# A minibinder against a RelE/ParE family toxin

The target is a RelE/ParE family toxin from a type II toxin-antitoxin system in Bacteroidota.

Target sequence: MSKKIVLSKRAARNLENLLEYLETKWSKRIKDNFIKKLDRTLNIIKDRPESSTKSEIIKGLYRNVITKQTTVYYKFDSEKLYIVTIFDTRQNLSILKKEAEL

The starting design is a helical minibinder of 73 residues: QSYLQNLFELTALELIAEEVKDSDDPRQKELYKVVKILFKLAEEQAKLKSPEERAIYQEMIEKFVKEAQKLNN

The predicted pose of the binder on its target:
């Protein structure tokens, strides 16, 4: 249950940009609230990575909701949890496919 | 406006809405009303196919985002 978390370069960049936006355009409190939700979601995934919803569009990909607007997409093996992207829950399929390839 | 910028704005608005939805503070009540208007505008904008019509909604959205930011300070 102690899988190591590996962020893709894309996921790390998107997360950094989101956190900067939340703090600079709104407040540190809003940023910290998002971080709390992200941490909760990552702990759930680390504990039971196979229990999340499977993506029907991208084979081997799982997803779990961070907020109503944001979803973490990931895959895993016996040792590691790979965060592929963080993505809008409501966006269409063509955008999701593009994010997964880049 | 890029896809990621809209995602960022909607994420901020949802976090704010959750924080202030049950507040008795008049300023936070007004903020909640503005945030609800913004979600409605974003929903209506998503239904529009014309770039010109979307741009009109985008101008309204940006105006209300600035109001929400002001109320949040």
């Amino acid at each position: 249950m102690s899988k190591k978390i590996v962020l893709s370069k894309r996921a790390a960049r998107n997360l950094e940009n989101l956190l900067e936006y939340l703090e600079t355009k709104w407040s540190k409190r809003i940023k910290d609230n998002f971080i709390k939700k992200l941490d909760r979601t990552l702990n759930i995934i680390k504990d039971r990575p196979e229990s999340s919803t499977k993506s029907e569009i991208i084979k081997g990909l799982y997803r779990n909701v961070i907020t109503k607007q944001t979803t973490v997409y990931y895959k895993f093996d016996s040792e590691k949890l790979y965060i592929v992207t963080i993505f809008d829950t409501r966006q269409n399929l063509s955008i999701l496919k593009k994010e997964a390839e880049l | 406006q890029s896809y990621l910028q809209n995602l960022f704005e909607l994420t901020a608005l949802e976090l704010i809405a959750e924080e202030v939805k049950d507040s008795d503070d008049p300023r936070q009540k007004e903020l909640y009303k503005v945030v609800k208007i913004l979600f409605k505008l974003a929903e209506e904008q998503a239904k529009l196919k014309s770039p010109e019509e979307r741009a009109i909604y985008q101008e309204m959205i940006e105006k209300f985002v600035k109001e929400a930011q002001k109320l949040n300070n």

On the target, the site includes a helical face with L18, Y21, L22, W26, I30 and F34, bordered by basic R29 and K37. It extends to the stretch from T67 to T70 and a loop bearing F87 and D88. The binder lays its first helix across this surface, and its third helix reaches target W26.

All structures here are predicted, and every effect on binding is computed from them rather than measured. Each variant is compared with the template, meaning the best design up to that point. Swaps always refer to binder residues.

## Variant 1: L7Q, F8M, I16V

With these three swaps in helix 1, predicted binding is stronger. Binder L7 lies against target Q69, T70 and D88, whereas the glutamine rests on target F87. M8 keeps the phenylalanine's contacts with target N17, L18 and Y21 and also reaches F87, perhaps because methionine is flexible. The smaller V16 still meets target W26 and I30.

Elsewhere, binder L15 picks up target L22 and binder N72 gains a hydrogen bond to the backbone of target W26, while some peripheral contacts disappear. The helix may be seated better, but no single swap can take the credit. All three enter the template.

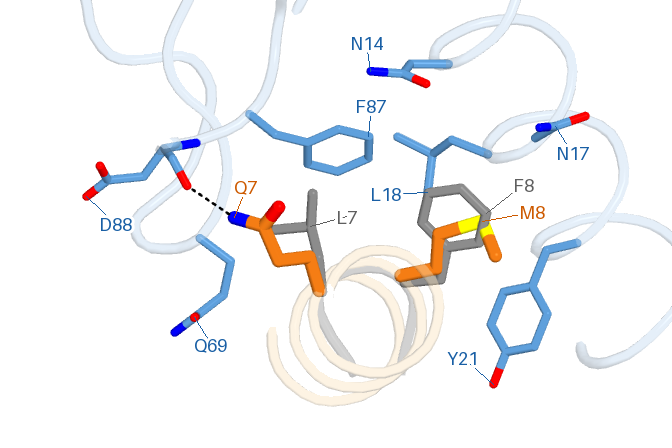
F8M and L7Q near target L18, Y21, F87 and D88, with old side chains in gray, new ones in orange and target residues in blue. Each close-up shows one of several predicted models, with close polar atoms joined by dashes; the description keeps to bonds found in a majority of the models.

## Variant 2: Q5N, E18Q, N72H

Predicted binding is about the same. Shortening binder Q5 removes only a glancing contact with target Y21. Neutral Q18 gives up the salt bridge to target K37. In helix 3, H72 trades the backbone bond to target W26 for a hydrogen bond to S27 and lies against W26, S27 and I30. These changes may offset each other, or each may matter little. The template stays.

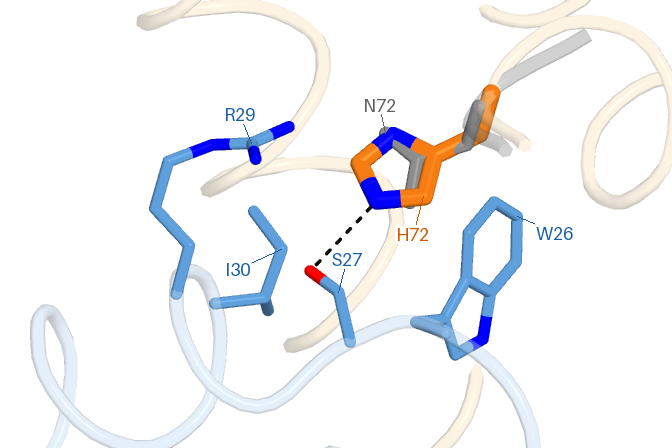
N72H beside target W26, S27, R29 and I30.

## Variant 3: E62D

This swap leaves predicted binding essentially unchanged. Neither acid makes lasting contact with the target from this spot in helix 3, so shortening the side chain while keeping its charge plausibly goes unnoticed. It is not adopted.

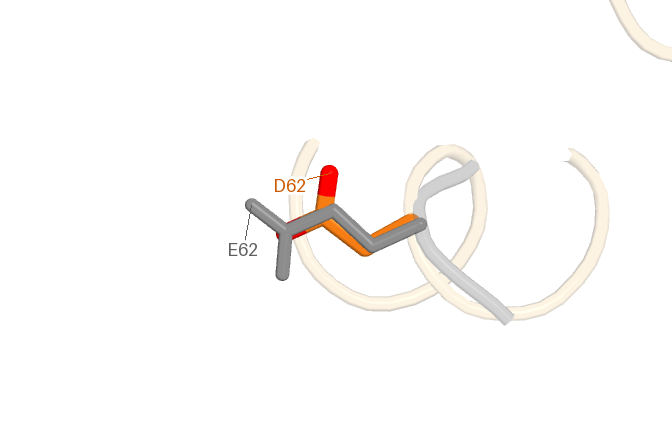
E62D, with no target residue near enough to draw.

## Variant 4: A12Q, E14Q, V16L

The result is a large predicted loss, and the binder can no longer be placed reliably. In the template, binder A12 and V16 both sit against target W26, where larger side chains may not fit. Binder E14 hydrogen bonds to target T67 and to the backbone of K68 and Q69. Glutamine replaces one of its accepting oxygens with a donor group, which could disturb that arrangement. Without a dependable structure, these remain possibilities. The swaps are dropped.

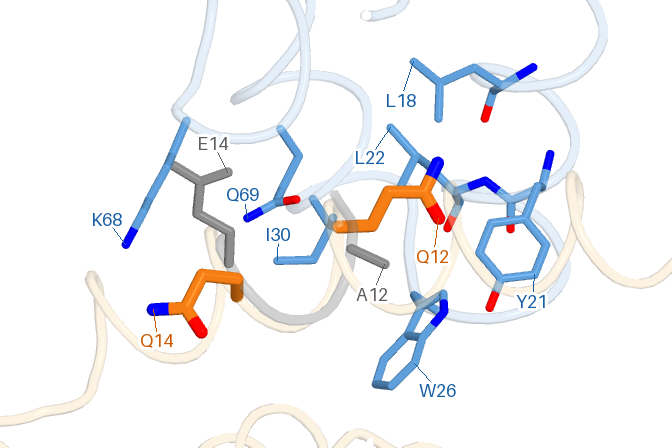
E14Q and A12Q, with the variant laid onto the template's pose, near target Y21, W26, K68 and Q69.

## Variant 5: E14S, V16T, N72Y

Predicted binding is weaker. Serine seems too short to stand in for binder E14, since it only brushes target T67, K68 and Q69 and the hydrogen bonds are gone. T16 puts a hydroxyl where valine offers a methyl and nearly loses touch with target W26 and I30. Y72, meanwhile, lies against target W26, S27 and I30 and hydrogen bonds to S27 and R29. The losses in helix 1 appear to outweigh these additions, and the template is retained.

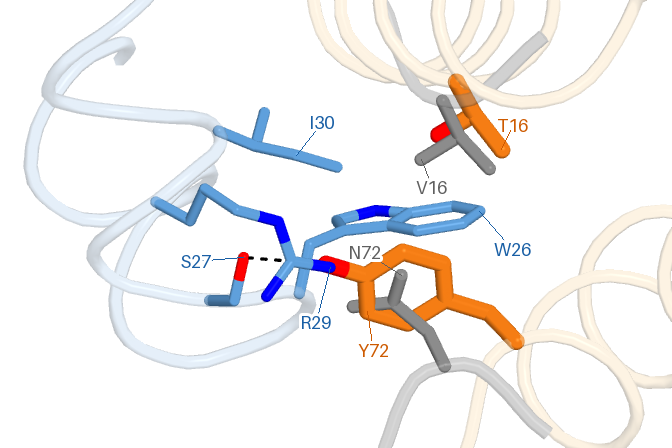
N72Y and V16T around target W26, S27, R29 and I30.

## Variant 6: N72V

There is no clear change in predicted binding. Valine still touches target W26 but cannot make the asparagine's hydrogen bond to its backbone. That bond therefore seems dispensable. The template keeps N72.

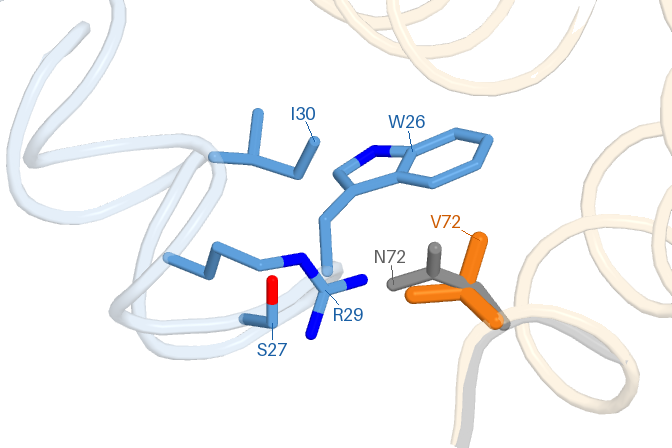
N72V next to target W26, S27, R29 and I30.

## Variant 7: N72Y

On its own, the tyrosine gives a predicted gain. It gives up the backbone bond to target W26, but rests on W26 and S27 and hydrogen bonds to S27 and R29. A ring with a polar tip plausibly suits this edge of the site, where an aromatic residue adjoins polar ones. Binder A68 loses its contact with target W26 along the way.

The result also suggests that the loss in variant 5 comes from E14S, V16T or both. Y72 joins the template.

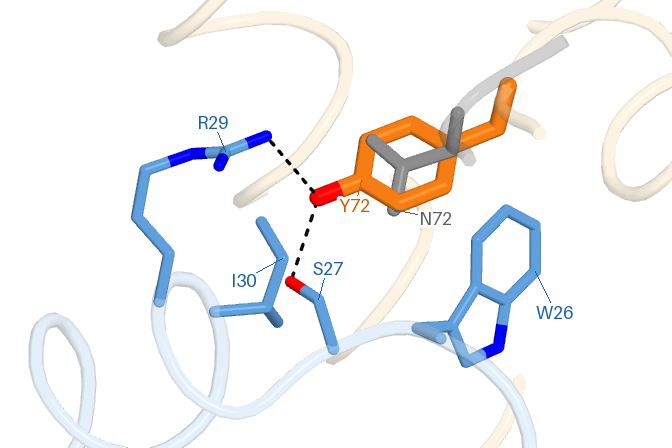
N72Y alongside target W26, S27, R29 and I30.

## Variant 8: E9M

Predicted binding holds about level. Binder E9 rests against target Y21, while methionine only grazes it. Helix 3 recovers small contacts with target K25 and W26, to no evident benefit. The acid seems unnecessary here, but the swap is not taken up.

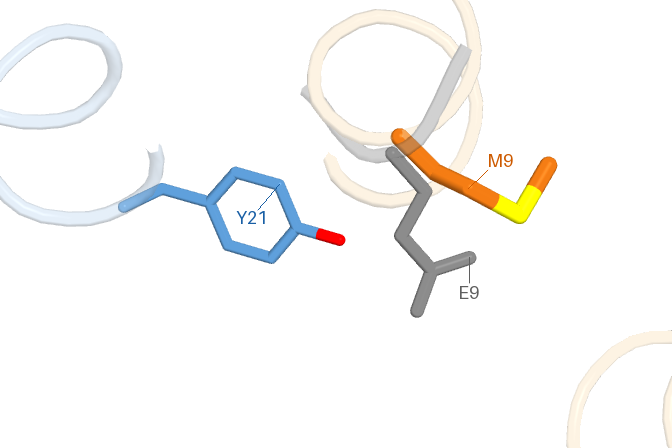
E9M beside target Y21.

## Variant 9: F39L, R54K, Y72T

This combination brings a predicted loss. In helix 2, leucine no longer reaches target Q69 as F39 does. Binder position 54 stays clear of the target with either basic residue. T72 keeps only target W26, giving up the hydrogen bonds to S27 and R29.

Binder E14, though unaltered, also loses its bonds to target T67 and the K68 backbone, so F39 may help hold that region in place. Either the missing tyrosine or this loosening could account for the outcome. None of the swaps is kept.

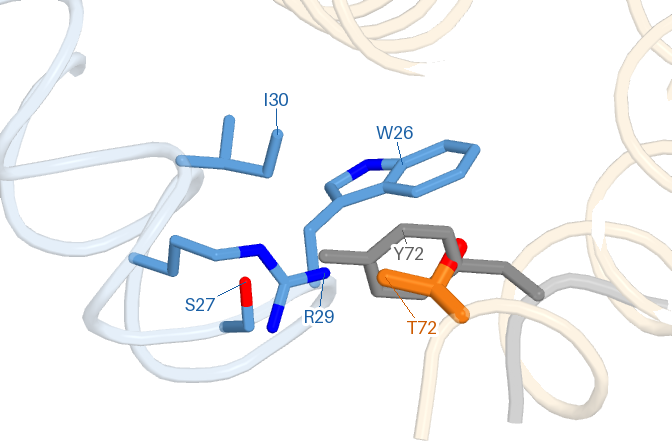
Y72T near target W26, S27, R29 and I30.

## Variant 10: Q7A, M8F, Y72H

Predicted binding is comparable to the template's. By now binder Q7 both touches target F87 and hydrogen bonds to the backbone of D88, and alanine loses both interactions. F8 keeps target N17, L18 and Y21 but not F87. H72 loses the bond to target R29, keeps the one to S27 and adds contact with I30.

Histidine may thus do much of the tyrosine's job. The result also cautions against crediting Q7 or M8 alone for the predicted gain in variant 1. The template stands.

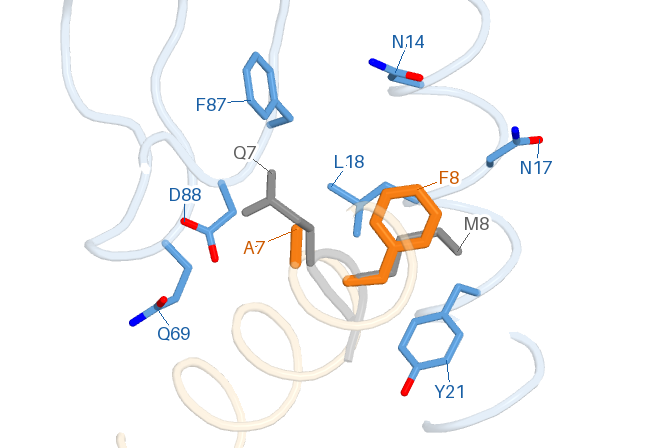
M8F and Q7A near target N17, L18, Y21, F87 and D88.

## Variant 11: Q5R, L10W, E19R

Predicted binding is far weaker. The binder shifts position, and none of the new side chains settles against the target. E19R turns a salt bridge with target R29 into a likely repulsion between arginines. Tryptophan may be too bulky for the place where binder L10 meets target Q69, and R5 adds more positive charge near an already basic protein. Their separate effects are unknown, and all are discarded.

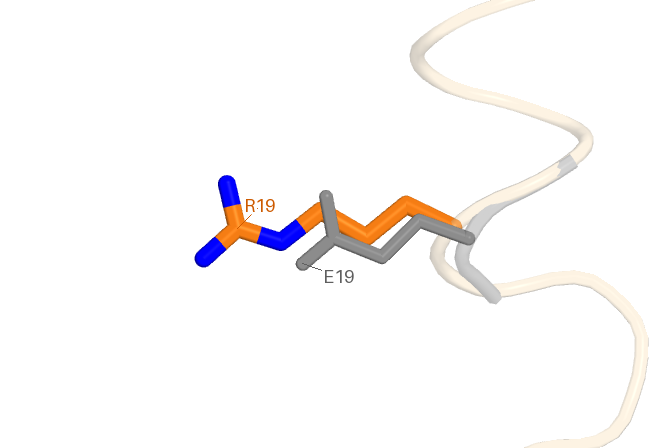
E19R, with the old binder laid onto the new pose and no target residue close enough to show.

## Variant 12: E14T, L15N, A46N

These swaps produce a large predicted loss. T14 makes none of the glutamate's hydrogen bonds and only skims target Q69. Binder L15 spans target L22, I30, F34 and K37, whereas the polar asparagine keeps just I30, and neighboring binder V16 loses its own contact with I30. N46, in helix 2, makes only faint contact with target Q91. Losing a polar anchor and a hydrophobic one together is the likely cause. The template is unchanged.

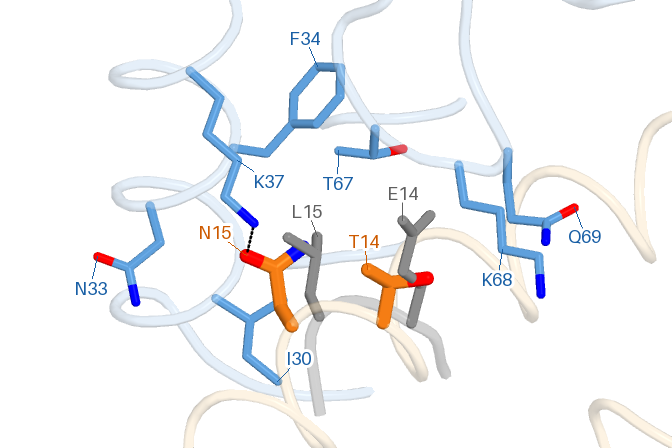
L15N and E14T among target I30, F34, K37, T67, K68 and Q69.

## Variant 13: E9M, I37K, A46S

Here predicted binding is stronger. M9 again only grazes target Y21, and binder positions 37 and 46 in helix 2 have no lasting target contact before or after. The visible addition is binder A12 meeting target Y21.

The contacts do not really explain the result. Since E9M alone makes no clear difference, the helix 2 swaps may act indirectly through the binder's fold, alone or together with M9. All three pass into the template.

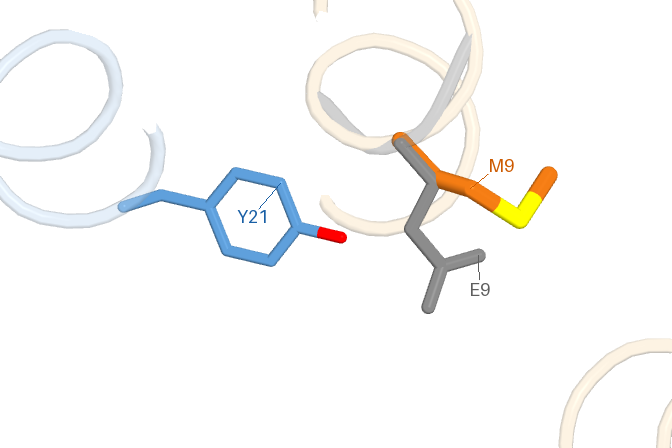
E9M next to target Y21.

## Variant 14: Q5M, Q7A, V35I

The outcome is neither a predicted gain nor a loss. M5 makes a new contact with target Y21, and A7 still touches target F87 but loses the backbone bond to D88. Binder position 35 stays away from the target. Elsewhere, binder E18 loses a hydrogen bond to target N33, and binder F39 leaves target Q69. Position 7 again looks tolerant, and the template stays as it is.

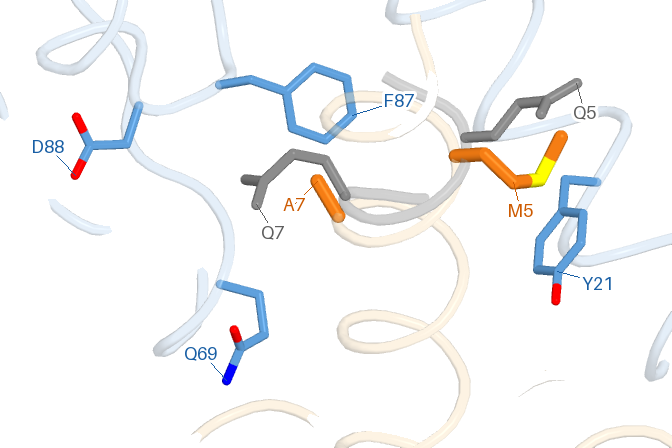
Q7A and Q5M near target Y21, Q69, F87 and D88.

## Variant 15: M9I

Isoleucine makes no appreciable difference to predicted binding. Like methionine, it only brushes target Y21, which suggests that side chain shape matters little at this position on the rim. M9 remains.

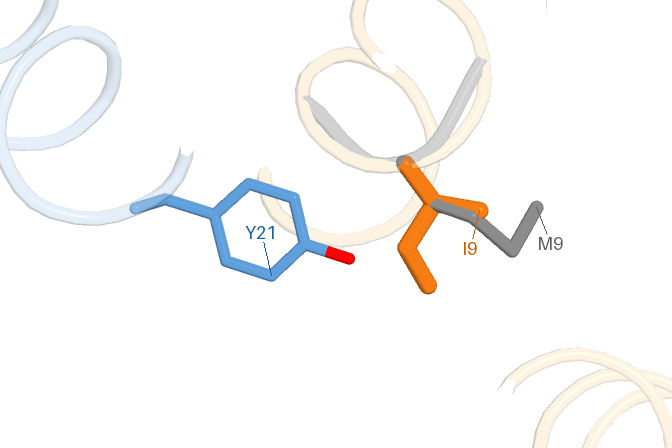
M9I beside target Y21.

## Variant 16: M9V, E14Q, E18L

Predicted binding comes out weaker. V9 is as marginal as methionine against target Y21. Q14 touches only target K68 and makes none of the glutamate's hydrogen bonds, despite its similar length. L18 can neither pair with target K37 nor hydrogen bond to N33. Removing these two acids is the likeliest cause, with more suspicion on position 14, since E18Q is tolerated in variant 2. The swaps are set aside.

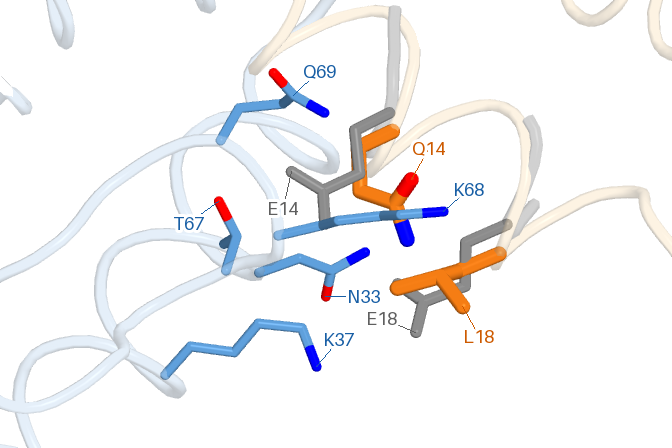
E14Q and E18L near target N33, K37, T67, K68 and Q69.

## The resulting design

The best design overall is variant 13, which carries L7Q, F8M, E9M, I16V, I37K, A46S and N72Y. Its predicted binding is far stronger than the starting design's, and its interface is modelled with confidence.

Its sequence: QSYLQNQMMLTALELVAEEVKDSDDPRQKELYKVVKKLFKLAEEQSKLKSPEERAIYQEMIEKFVKEAQKLYN

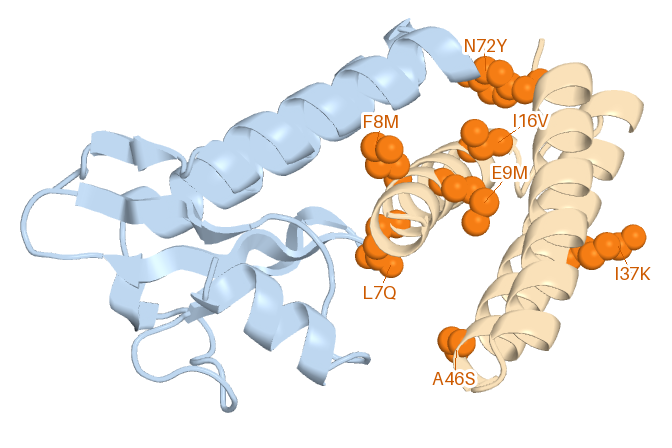
The whole complex, with the target in pale blue, the binder in pale orange and side chains that differ from the start as orange spheres.

## What this target wants from a binder

The predictions favor a helix that presents a largely nonpolar face to target L18, Y21, L22, W26, I30 and F34. On the binder, that means methionine or phenylalanine at 8, small A12, leucine at 15 and a compact hydrophobe such as valine at 16. Binder T11 and L13 complete this face, though neither is varied.

Beside it, the predictions favor acids, above all binder E14, which bonds to target T67 and the backbone of K68 and Q69. Every variant replacing it shows a predicted loss, although always alongside other swaps. Binder E19 pairs with target R29, and E18, apparently less essential, with target K37.

At binder position 72, the predictions favor a ring that can hydrogen bond near target W26, S27 and R29. N72Y is the only swap with a predicted gain in isolation, and histidine may be a workable substitute. Binder positions 7, 9 and 62 look forgiving.

Judging from combined swaps, the changes to avoid on the binder are replacing E14, making 15 or 16 polar, adding bulk at 10 or 12, and placing a positive charge at 19 opposite target R29.